Engineer: The target is the redox-sensing transcriptional repressor Rex, from Gemmatimonadota.

Target sequence: MLPRKIADSTVRRLALYLRFLEEFEGQGRDTISSESLAQRAGTTSAQVRKDLSFFGSFGKRGLGYDVHALISRLRDILGLGRGYRVLIVGAGRLAGALVQYAGFPARGFGVVAVVDHDPAKIGTVWGNLAIEDVAGLEAIVARERVEIAILVTPAEPAQSLVDRLVAAGVTAVLNFAPVQLHVPEGIDVKNVNLAVELETLSYALAHRVSA

Starting minibinder: RERERREMLEELMEELRDLLKEIIRLLRKSGNTRYANFLEDKLKNAKNINDYIDAYLLALEILSLIEDDDDDDDDFF

This is the structural model for those sequences.
Amino acid sequence: MLPRKIADSTVRRLALYLRFLEEFEGQGRDTISSESLAQRAGTTSAQVRKDLSFFGSFGKRGLGYDVHALISRLRDILGLGRGYRVLIVGAGRLAGALVQYAGFPARGFGVVAVVDHDPAKIGTVWGNLAIEDVAGLEAIVARERVEIAILVTPAEPAQSLVDRLVAAGVTAVLNFAPVQLHVPEGIDVKNVNLAVELETLSYALAHRVSA
Amino acid sequence: RERERREMLEELMEELRDLLKEIIRLLRKSGNTRYANFLEDKLKNAKNINDYIDAYLLALEILSLIEDDDDDDDDFF
């Protein structure tokens, strides 16, 4: 069965719902109202009901949504019903935090390797991983059957590294480097650049006031 | 090396805290008060690097969603 295409904004809202539902689950909550979920997600009850009705009815009138069932279904819709093998490229401060971030294994993302170019870092053990030399990137991608690369390097090497990753068969990249990456069609890149995000918000704020 | 790593993570936590405070401030000024309150609550309850990373990633997702402009028109019927 082919998955149904869902608008990007809907996917983002579903991902936020999943994060908040997981928090409710951790608190021992078995049910949640659309109002409570909407309040946490910064949206309306109507938007929550609309989004969730897209893939079936899970709510019961006056009873709310079953938290466990929604989590399971949202994971399926978001492609989180299986594990993904993750390579972290760049062994800086953020990478060290990401390797131990519990949210990744909780969602089926397993970090299988970390690489860097700095001889002072290569061989350093982070958890159960030793930082490997980026010179062997292609072999590591093949050995570990890497599906997703997280790029946490400075801007300067980022494009050449993503080119190598794509040539090695990686089709999904999460980019923390402060540069826009250029990739062939068929490669999914999500750019997570905090400076750009803050500048965009400041622009909107300034033009809201000035306009 | 373990001591050096611990110091790097502590520095990162301080930087993330400052960034999250700035994001929260801008969200409030832009009228996104519900998002600002949620992030502020997560930041107040953050105890370790995992909590700070979780809050940071949530903040980035929120900013991405807001930047799509009101894209409710893109939802399928």
């Amino acid at each position: 069965m082919l998955p149904r295409k869902i608008a990007d904004s809907t996917v983002r809202r579903l991902a936020l719902y999943l994060r908040f539902l997981e928090e409710f689950e951790g608190q021992g909550r078995d049910t949640i109202s659309s109002e409570s979920l909407a309040q946490r997600a910064g949206t309306t009850s109507a938007q929550v009901r609309k989004d969730l009705s897209f893939f079936g009815s899970f709510g019961k009138r006056g009873l709310g949504y079953d938290v466990h069932a929604l989590i399971s279904r949202l994971r399926d819709i978001l492609g989180l019903g299986r594990g993904y093998r993750v390579l972290i490229v760049g062994a800086g401060r953020l990478a060290g935090a990401l390797v131990q971030y519990a949210g990744f294994p909780a969602r089926g993302f397993g970090v299988v390797a970390v690489v860097d170019h700095d001889p002072a870092k290569i061989g350093t053990v982070w958890g159960n991983l030793a930082i490997e030399d980026v010179a062997g990137l292609e072999a590591i991608v093949a050995r570990e059957r890497v599906e997703i690369a997280i790029l946490v390097t400075p801007a300067e090497p980022a494009q050449s590294l993503v080119d190598r990753l794509v040539a090695a068969g990686v089709t999904a990249v999460l980019n923390f480097a402060p540069v826009q990456l250029h990739v062939p069609e068929g490669i999914d890149v999500k750019n997570v650049n905090l400076a750009v995000e803050l500048e965009t918000l400041s622009y909107a704020l300034a033009h809201r006031v000035s306009a | 090396r373990e001591r050096e790593r611990r110091e790097m993570l502590e520095e990162l936590m301080e930087e993330l805290r400052d960034l999250l405070k700035e994001i929260i401030r801008l969200l409030r000024k832009s009228g996104n008060t519900r998002y600002a309150n949620f992030l502020e609550d997560k930041l107040k309850n953050a105890k370790n690097i995992n909590d700070y990373i979780d809050a940071y990633l949530l903040a980035l997702e929120i900013l991405s969603l807001i930047e799509d402009d009101d894209d409710d028109d893109d939802d399928f019927f």

Analyst: The structures and the effect of each substitution are inferred from computed predictions, not measured.

Engineer: The first step is N50R with I53F. Both original residues rest on target Y101; N50 also hydrogen-bonds to the target's A102 backbone, and I53 touches its A97. Is this variant predicted to be a poorer binder than the start?

Analyst: Yes, far poorer, so the start remains the current lead. No reliable pose emerges, leaving the new contacts unknown. The larger side chains may not fit around target Y101.

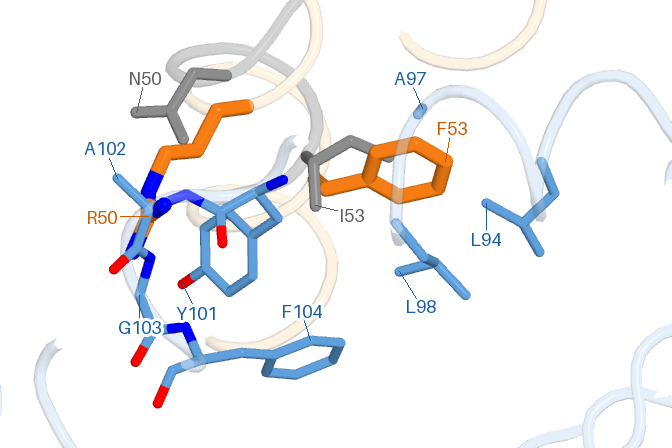
I53F and N50R, overlaid on the earlier pose near target A97, Y101 and A102, with old side chains gray, new ones orange and target residues blue. Only one of the repeated predictions is pictured each time, with dashes for its possible hydrogen bonds; some don't hold up in repeat predictions, and the text doesn't count them.

Engineer: Binder Y35 lies against target A41 and G42, hydrogen-bonding to the A41 backbone, while Y56 grazes target L94, F176 and L194. Were the binder to carry Y35V and Y56N, how would it fare?

Analyst: Likely worse than the current lead, which stays. Valine only brushes target Q39 and G42, and asparagine makes no lasting contact. Losing either ring could loosen the fit.

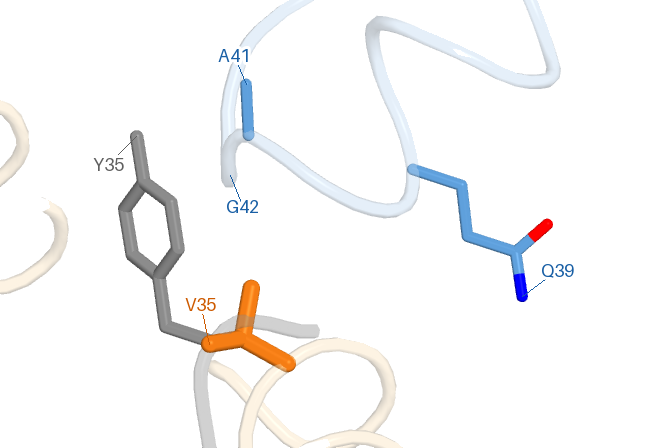
Y35V beside target Q39, A41 and G42.

Engineer: Binder L19 touches target L194, and D54 forms a salt bridge with target R19 and a hydrogen bond with Y101. Briefly: L19F plus D54S, and predicted binding?

Analyst: Greatly impaired, so neither is kept. The complex is too uncertain to read contacts from. Serine cannot supply the salt bridge and phenylalanine may crowd its site, but their effects cannot be separated.

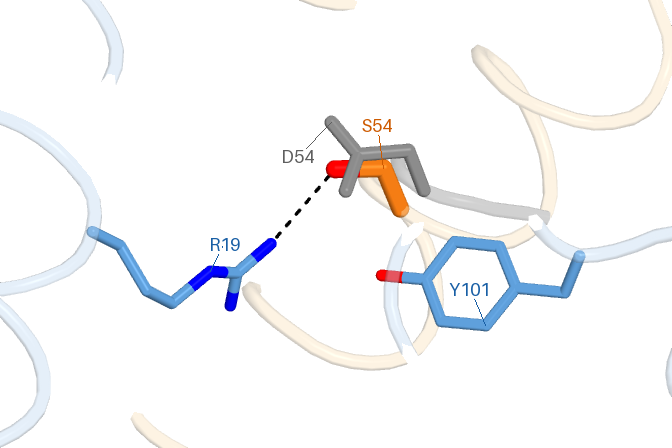
D54S with target R19 and Y101.

Engineer: Binder R1 hydrogen-bonds to the target's A120 backbone, and the S30 backbone to target R208. Do R1E and S30D weaken or strengthen modelled binding?

Analyst: Neither; it's steady, and the current lead stays. E1 has no stable partner, while D30 forms a salt bridge with target R208. The gain and loss may cancel, or both may matter little.

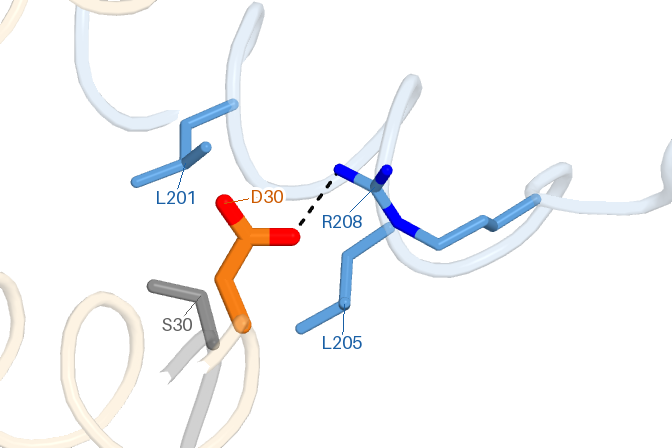
S30D near target L201, L205 and R208.

Engineer: Binder F38 leans on target R40, and E67 sits near the similarly charged target E197. Do F38T and E67R render the binder less effective?

Analyst: No, it is predicted to be more effective, and becomes the current lead. T38 touches target F20 and R40 and hydrogen-bonds to the backbone of R40 and G42. R67 pairs with target E197 and touches T200. A small hydroxyl side chain suits exposed backbone, and arginine turns repulsion into attraction, so either could explain the gain.

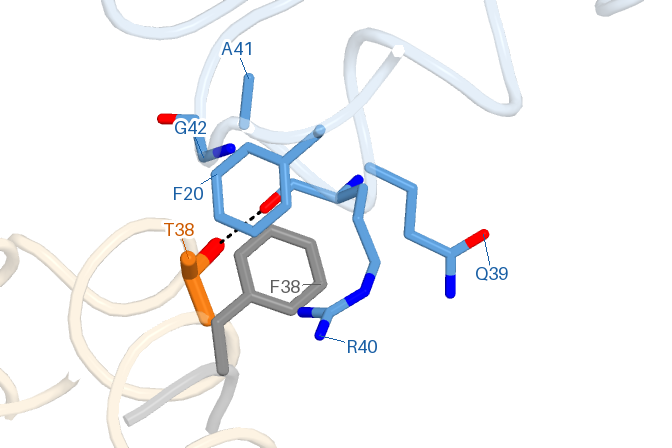
F38T among target F20, R40 and G42.

Engineer: Next come L65F and R67L. Binder L65 rests on target R12, and R67 has that new salt bridge. Is this variant a poorer binder than the current lead?

Analyst: Yes, it is computed to be poorer, and is dropped. F65 still meets target R12, and L67 touches target T200 and L201. That packing probably fails to replace the charge pair, though phenylalanine may also cost something.

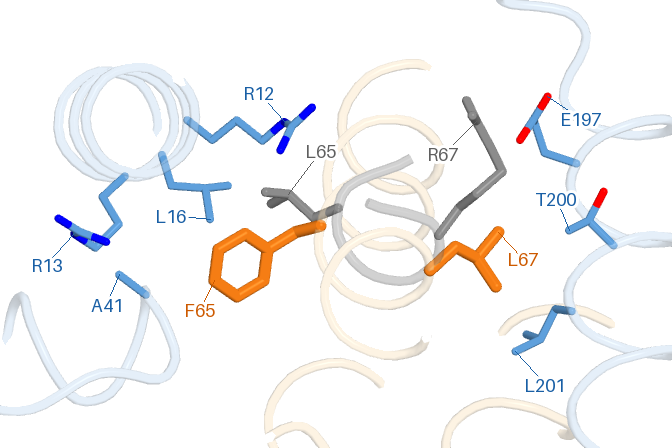
L65F and R67L with target R12, E197, T200 and L201.

Engineer: Binder T38 holds the target backbone at R40 and G42, and S64 hydrogen-bonds to target R12. How would a binder with T38Y and S64R fare?

Analyst: Likely far worse, so the current lead stands. Y38 trades the backbone bonds for one to target E23. R64 reaches target E197 and the N191 backbone, but puts its positive charge beside target R12. That repulsion and the lost threonine bonds plausibly outweigh the additions.

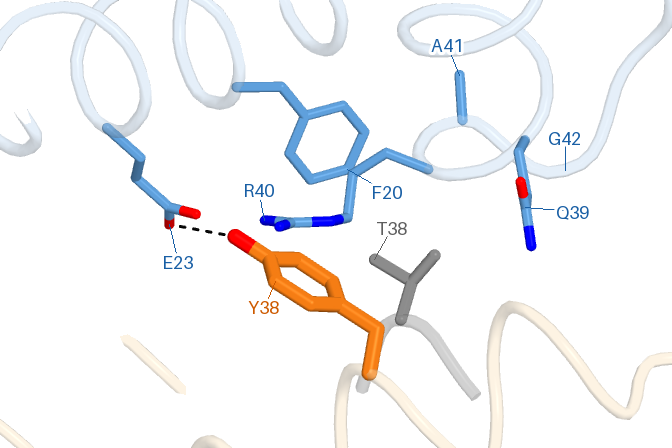
T38Y near target F20, E23, R40 and G42.

Engineer: Binder R5 lies against target W126, and D72 hydrogen-bonds to target S9. In brief: R5Y with D72S, and binding?

Analyst: Improved in the prediction, making this the current lead. Y5 nestles against target G96 and W126 and hydrogen-bonds to Q100 and the G96 backbone. S72 has no lasting contact. Elsewhere, binder M8 reaches target W126, and binder E61 switches its salt bridge from target R19 to K190. Tyrosine's ring and hydroxyl offer a plausible explanation, but the substitutions are not separated.

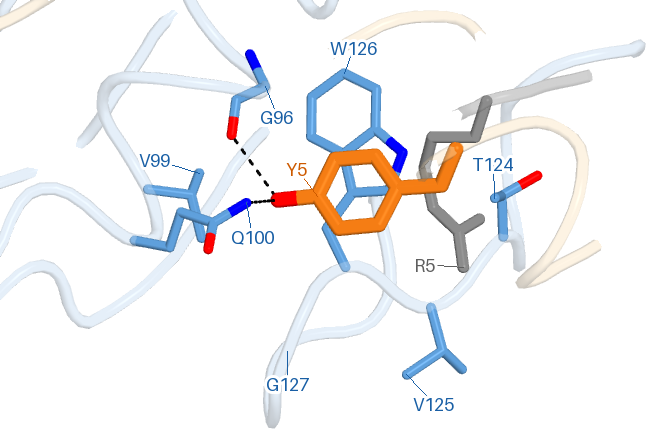
R5Y beside target G96, Q100 and W126.

Engineer: Binder D54 still engages target R19 and Y101, while D74 has no regular target partner. Do D54R and D74A weaken or strengthen binding?

Analyst: They sharply weaken predicted binding and are discarded. R54 still touches target Y101, but the hydrogen bond and salt bridge are gone. Reversing the charge beside target R19 is the likeliest cause.

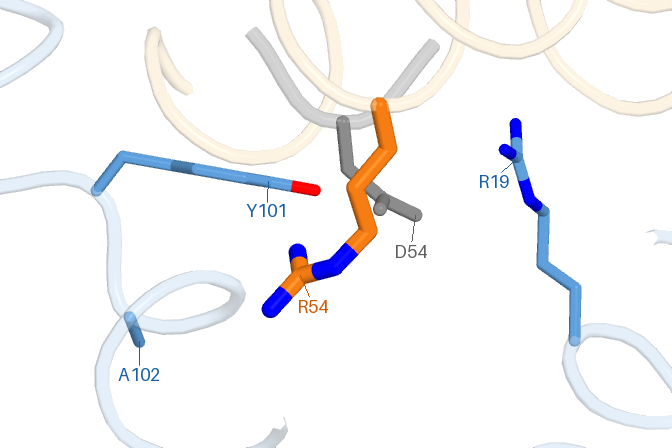
D54R with target R19, Y101 and A102.

Engineer: Binder S30 contacts target L205 and R208, and L63 lies against target E197 and L201. Do S30T and L63A make the binder less effective?

Analyst: Yes, less effective as modelled, so neither carries forward. T30 keeps target L205 but loses the bond to R208, and A63 no longer holds any target contact. Alanine may be too short to fill leucine's place.

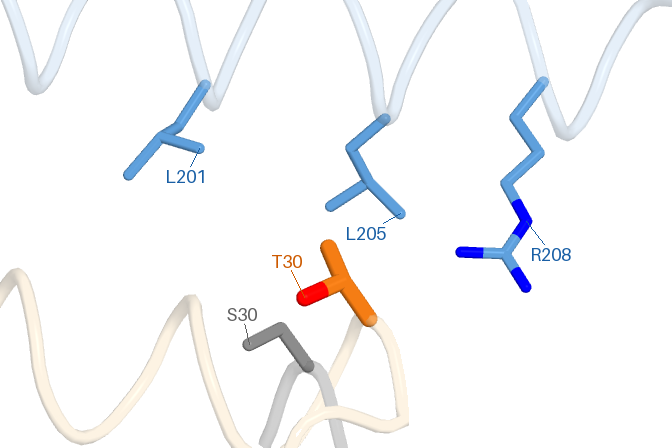
S30T beside target L201, L205 and R208.

Engineer: This step pairs D41Y with D74A. Binder D41 forms a salt bridge with target R40, and D74 is unengaged. Is the variant expected to bind more poorly?

Analyst: No, about equally, and the current lead is unchanged. Y41 only skims target R40, and A74 stays free. That salt bridge appears dispensable, and D74A looks harmless.

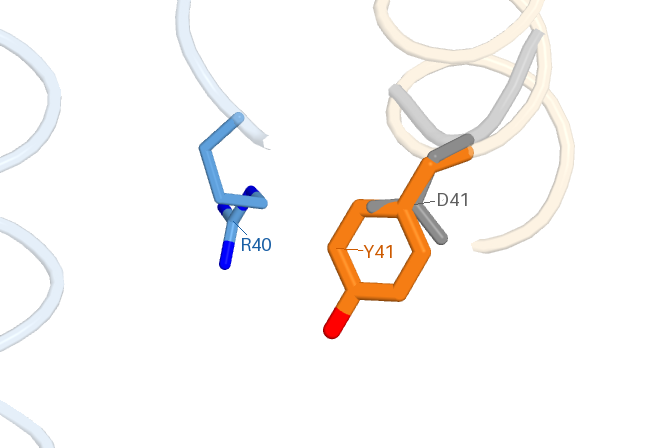
D41Y next to target R40.

Engineer: Suppose the binder carries D41Y and D54R, replacing the aspartates paired with target R40 and R19. How would it fare?

Analyst: Likely far worse than the current lead, which stays. Y41 finds no stable contact, and R54 merely rests on target Y101. Since D41Y and D74A are tolerated together, while each does badly with D54R, the evidence points to position 54.

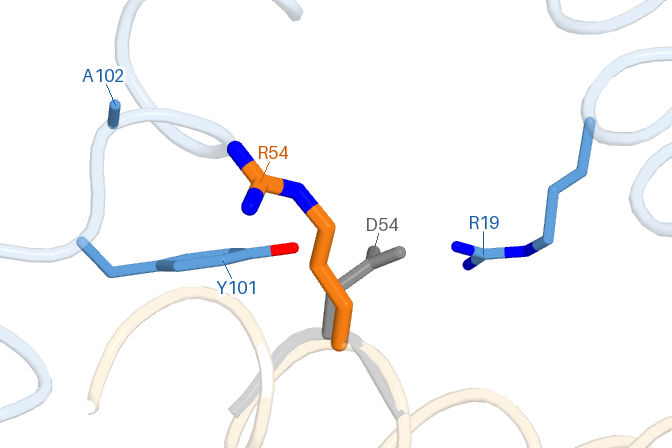
D54R near target R19, Y101 and A102.

Engineer: Binder S30 meets target L205 and R208, and I53 sits on target A97 and Y101. Briefly: S30T plus I53V, and binding?

Analyst: Essentially no predicted effect, so the current lead holds. Here T30 keeps the bond to target R208 and touches L201 and L205, while V53 retains only target Y101. Both conservative changes seem tolerated, which makes L63A the likelier cause of the earlier loss with S30T.

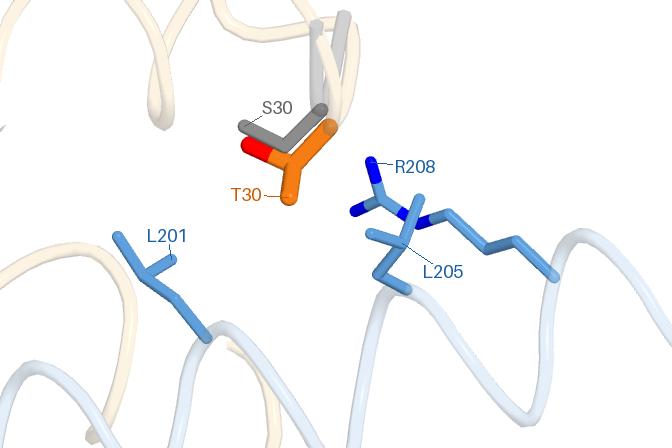
S30T with target L201, L205 and R208.

Engineer: Binder L58 is tucked against target R19 and F20, whereas D74 has no partner. Do L58D and D74A strengthen or weaken binding?

Analyst: They weaken computed binding greatly and are not kept. D58 gains a salt bridge with target R19 and touches L16, but loses F20. A charge pair probably cannot repay the cost of stripping water from aspartate in this partly hydrophobic site.

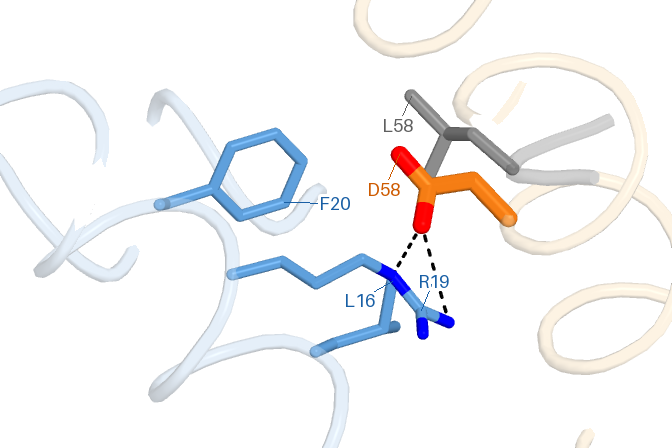
L58D among target L16, R19 and F20.

Engineer: Binder L63 covers target E197 and L201, and I66 just grazes L201. Do L63E and I66L leave the binder less effective?

Analyst: Yes, far less in the prediction, so the current lead remains. E63 places a negative charge beside target E197, and L66 only brushes target R208. The binder shifts, and its Y5 and M8 lose target W126. Repulsion is a likely contributor, and with the alanine result it suggests that position 63 needs hydrophobic bulk.

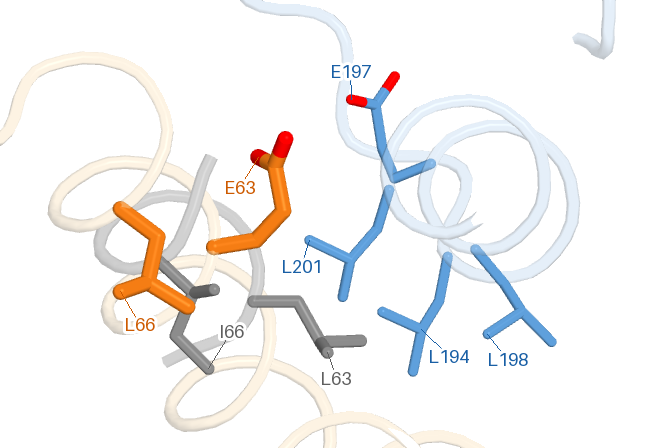
L63E and I66L near target L194, E197, L198 and L201.

Engineer: Binder L9 touches target A97, and T38 meets target F20 and the backbone of R40 and G42. Is a variant with L9V and T38E a poorer binder?

Analyst: Yes, it is predicted to be far poorer, and is set aside. V9 loses its contact, and E38 exchanges the backbone bonds for a salt bridge with target R40. The pose moves, and binder Y5 leaves target G96 and W126. Either substitution could be responsible, though glutamate, like phenylalanine and tyrosine, lacks threonine's backbone bonds here.

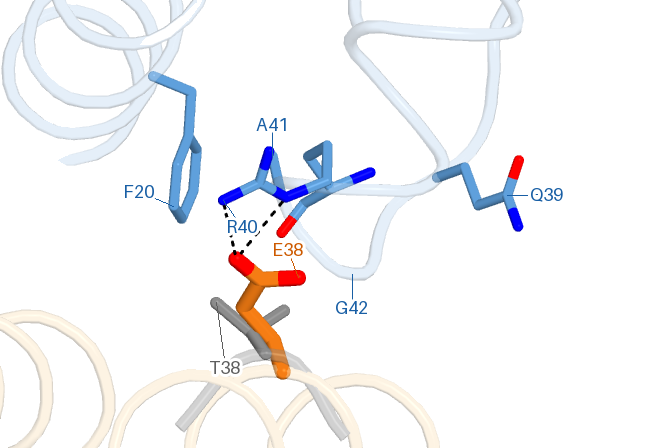
T38E beside target F20, R40 and G42.

Engineer: Which design is best overall?

Analyst: The one carrying R5Y, F38T, E67R and D72S. It is predicted to bind far better than the start, with a confidently modelled interface.

Final sequence: REREYREMLEELMEELRDLLKEIIRLLRKSGNTRYANTLEDKLKNAKNINDYIDAYLLALEILSLIRDDDDSDDDFF

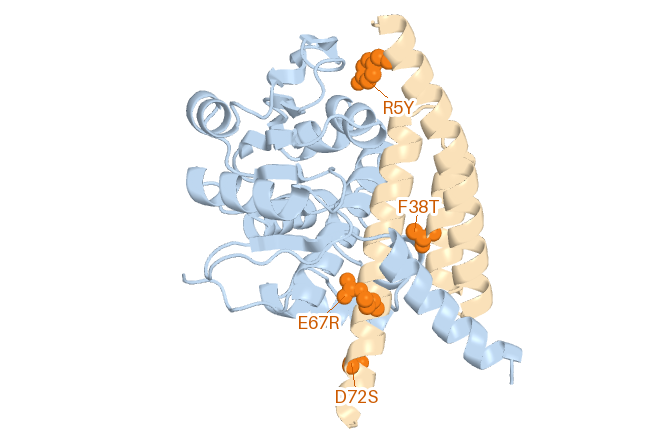
The final complex, with the target pale blue, the binder pale orange and the side chains that differ from the start as orange spheres.

Engineer: What does this target want from a binder?

Analyst: Along the binder's third helix, the predictions favor matched charges and hydrophobic packing: aspartate at 54 for target R19 and Y101, leucine at 58 for target R19 and F20, leucine at 63 for target E197 and L201, and arginine at 67 for target E197. Isoleucine or valine at 53 suits target Y101.

On the second helix, they favor a small hydrogen-bonding residue, threonine, at 38. On the first, they favor tyrosine at 5 against target G96, Q100 and W126, with leucine retained at 9. These preferences are inferred from paired substitutions, so individual credit is uncertain.

They disfavor positive charge at binder 54 or 64, negative charge at 58 or 63, shrinking 63, and larger side chains at 38 or at 50 and 53 together. A new salt bridge is no guarantee of better predicted binding, especially when it displaces hydrophobic packing or hydrogen bonds to the target's backbone.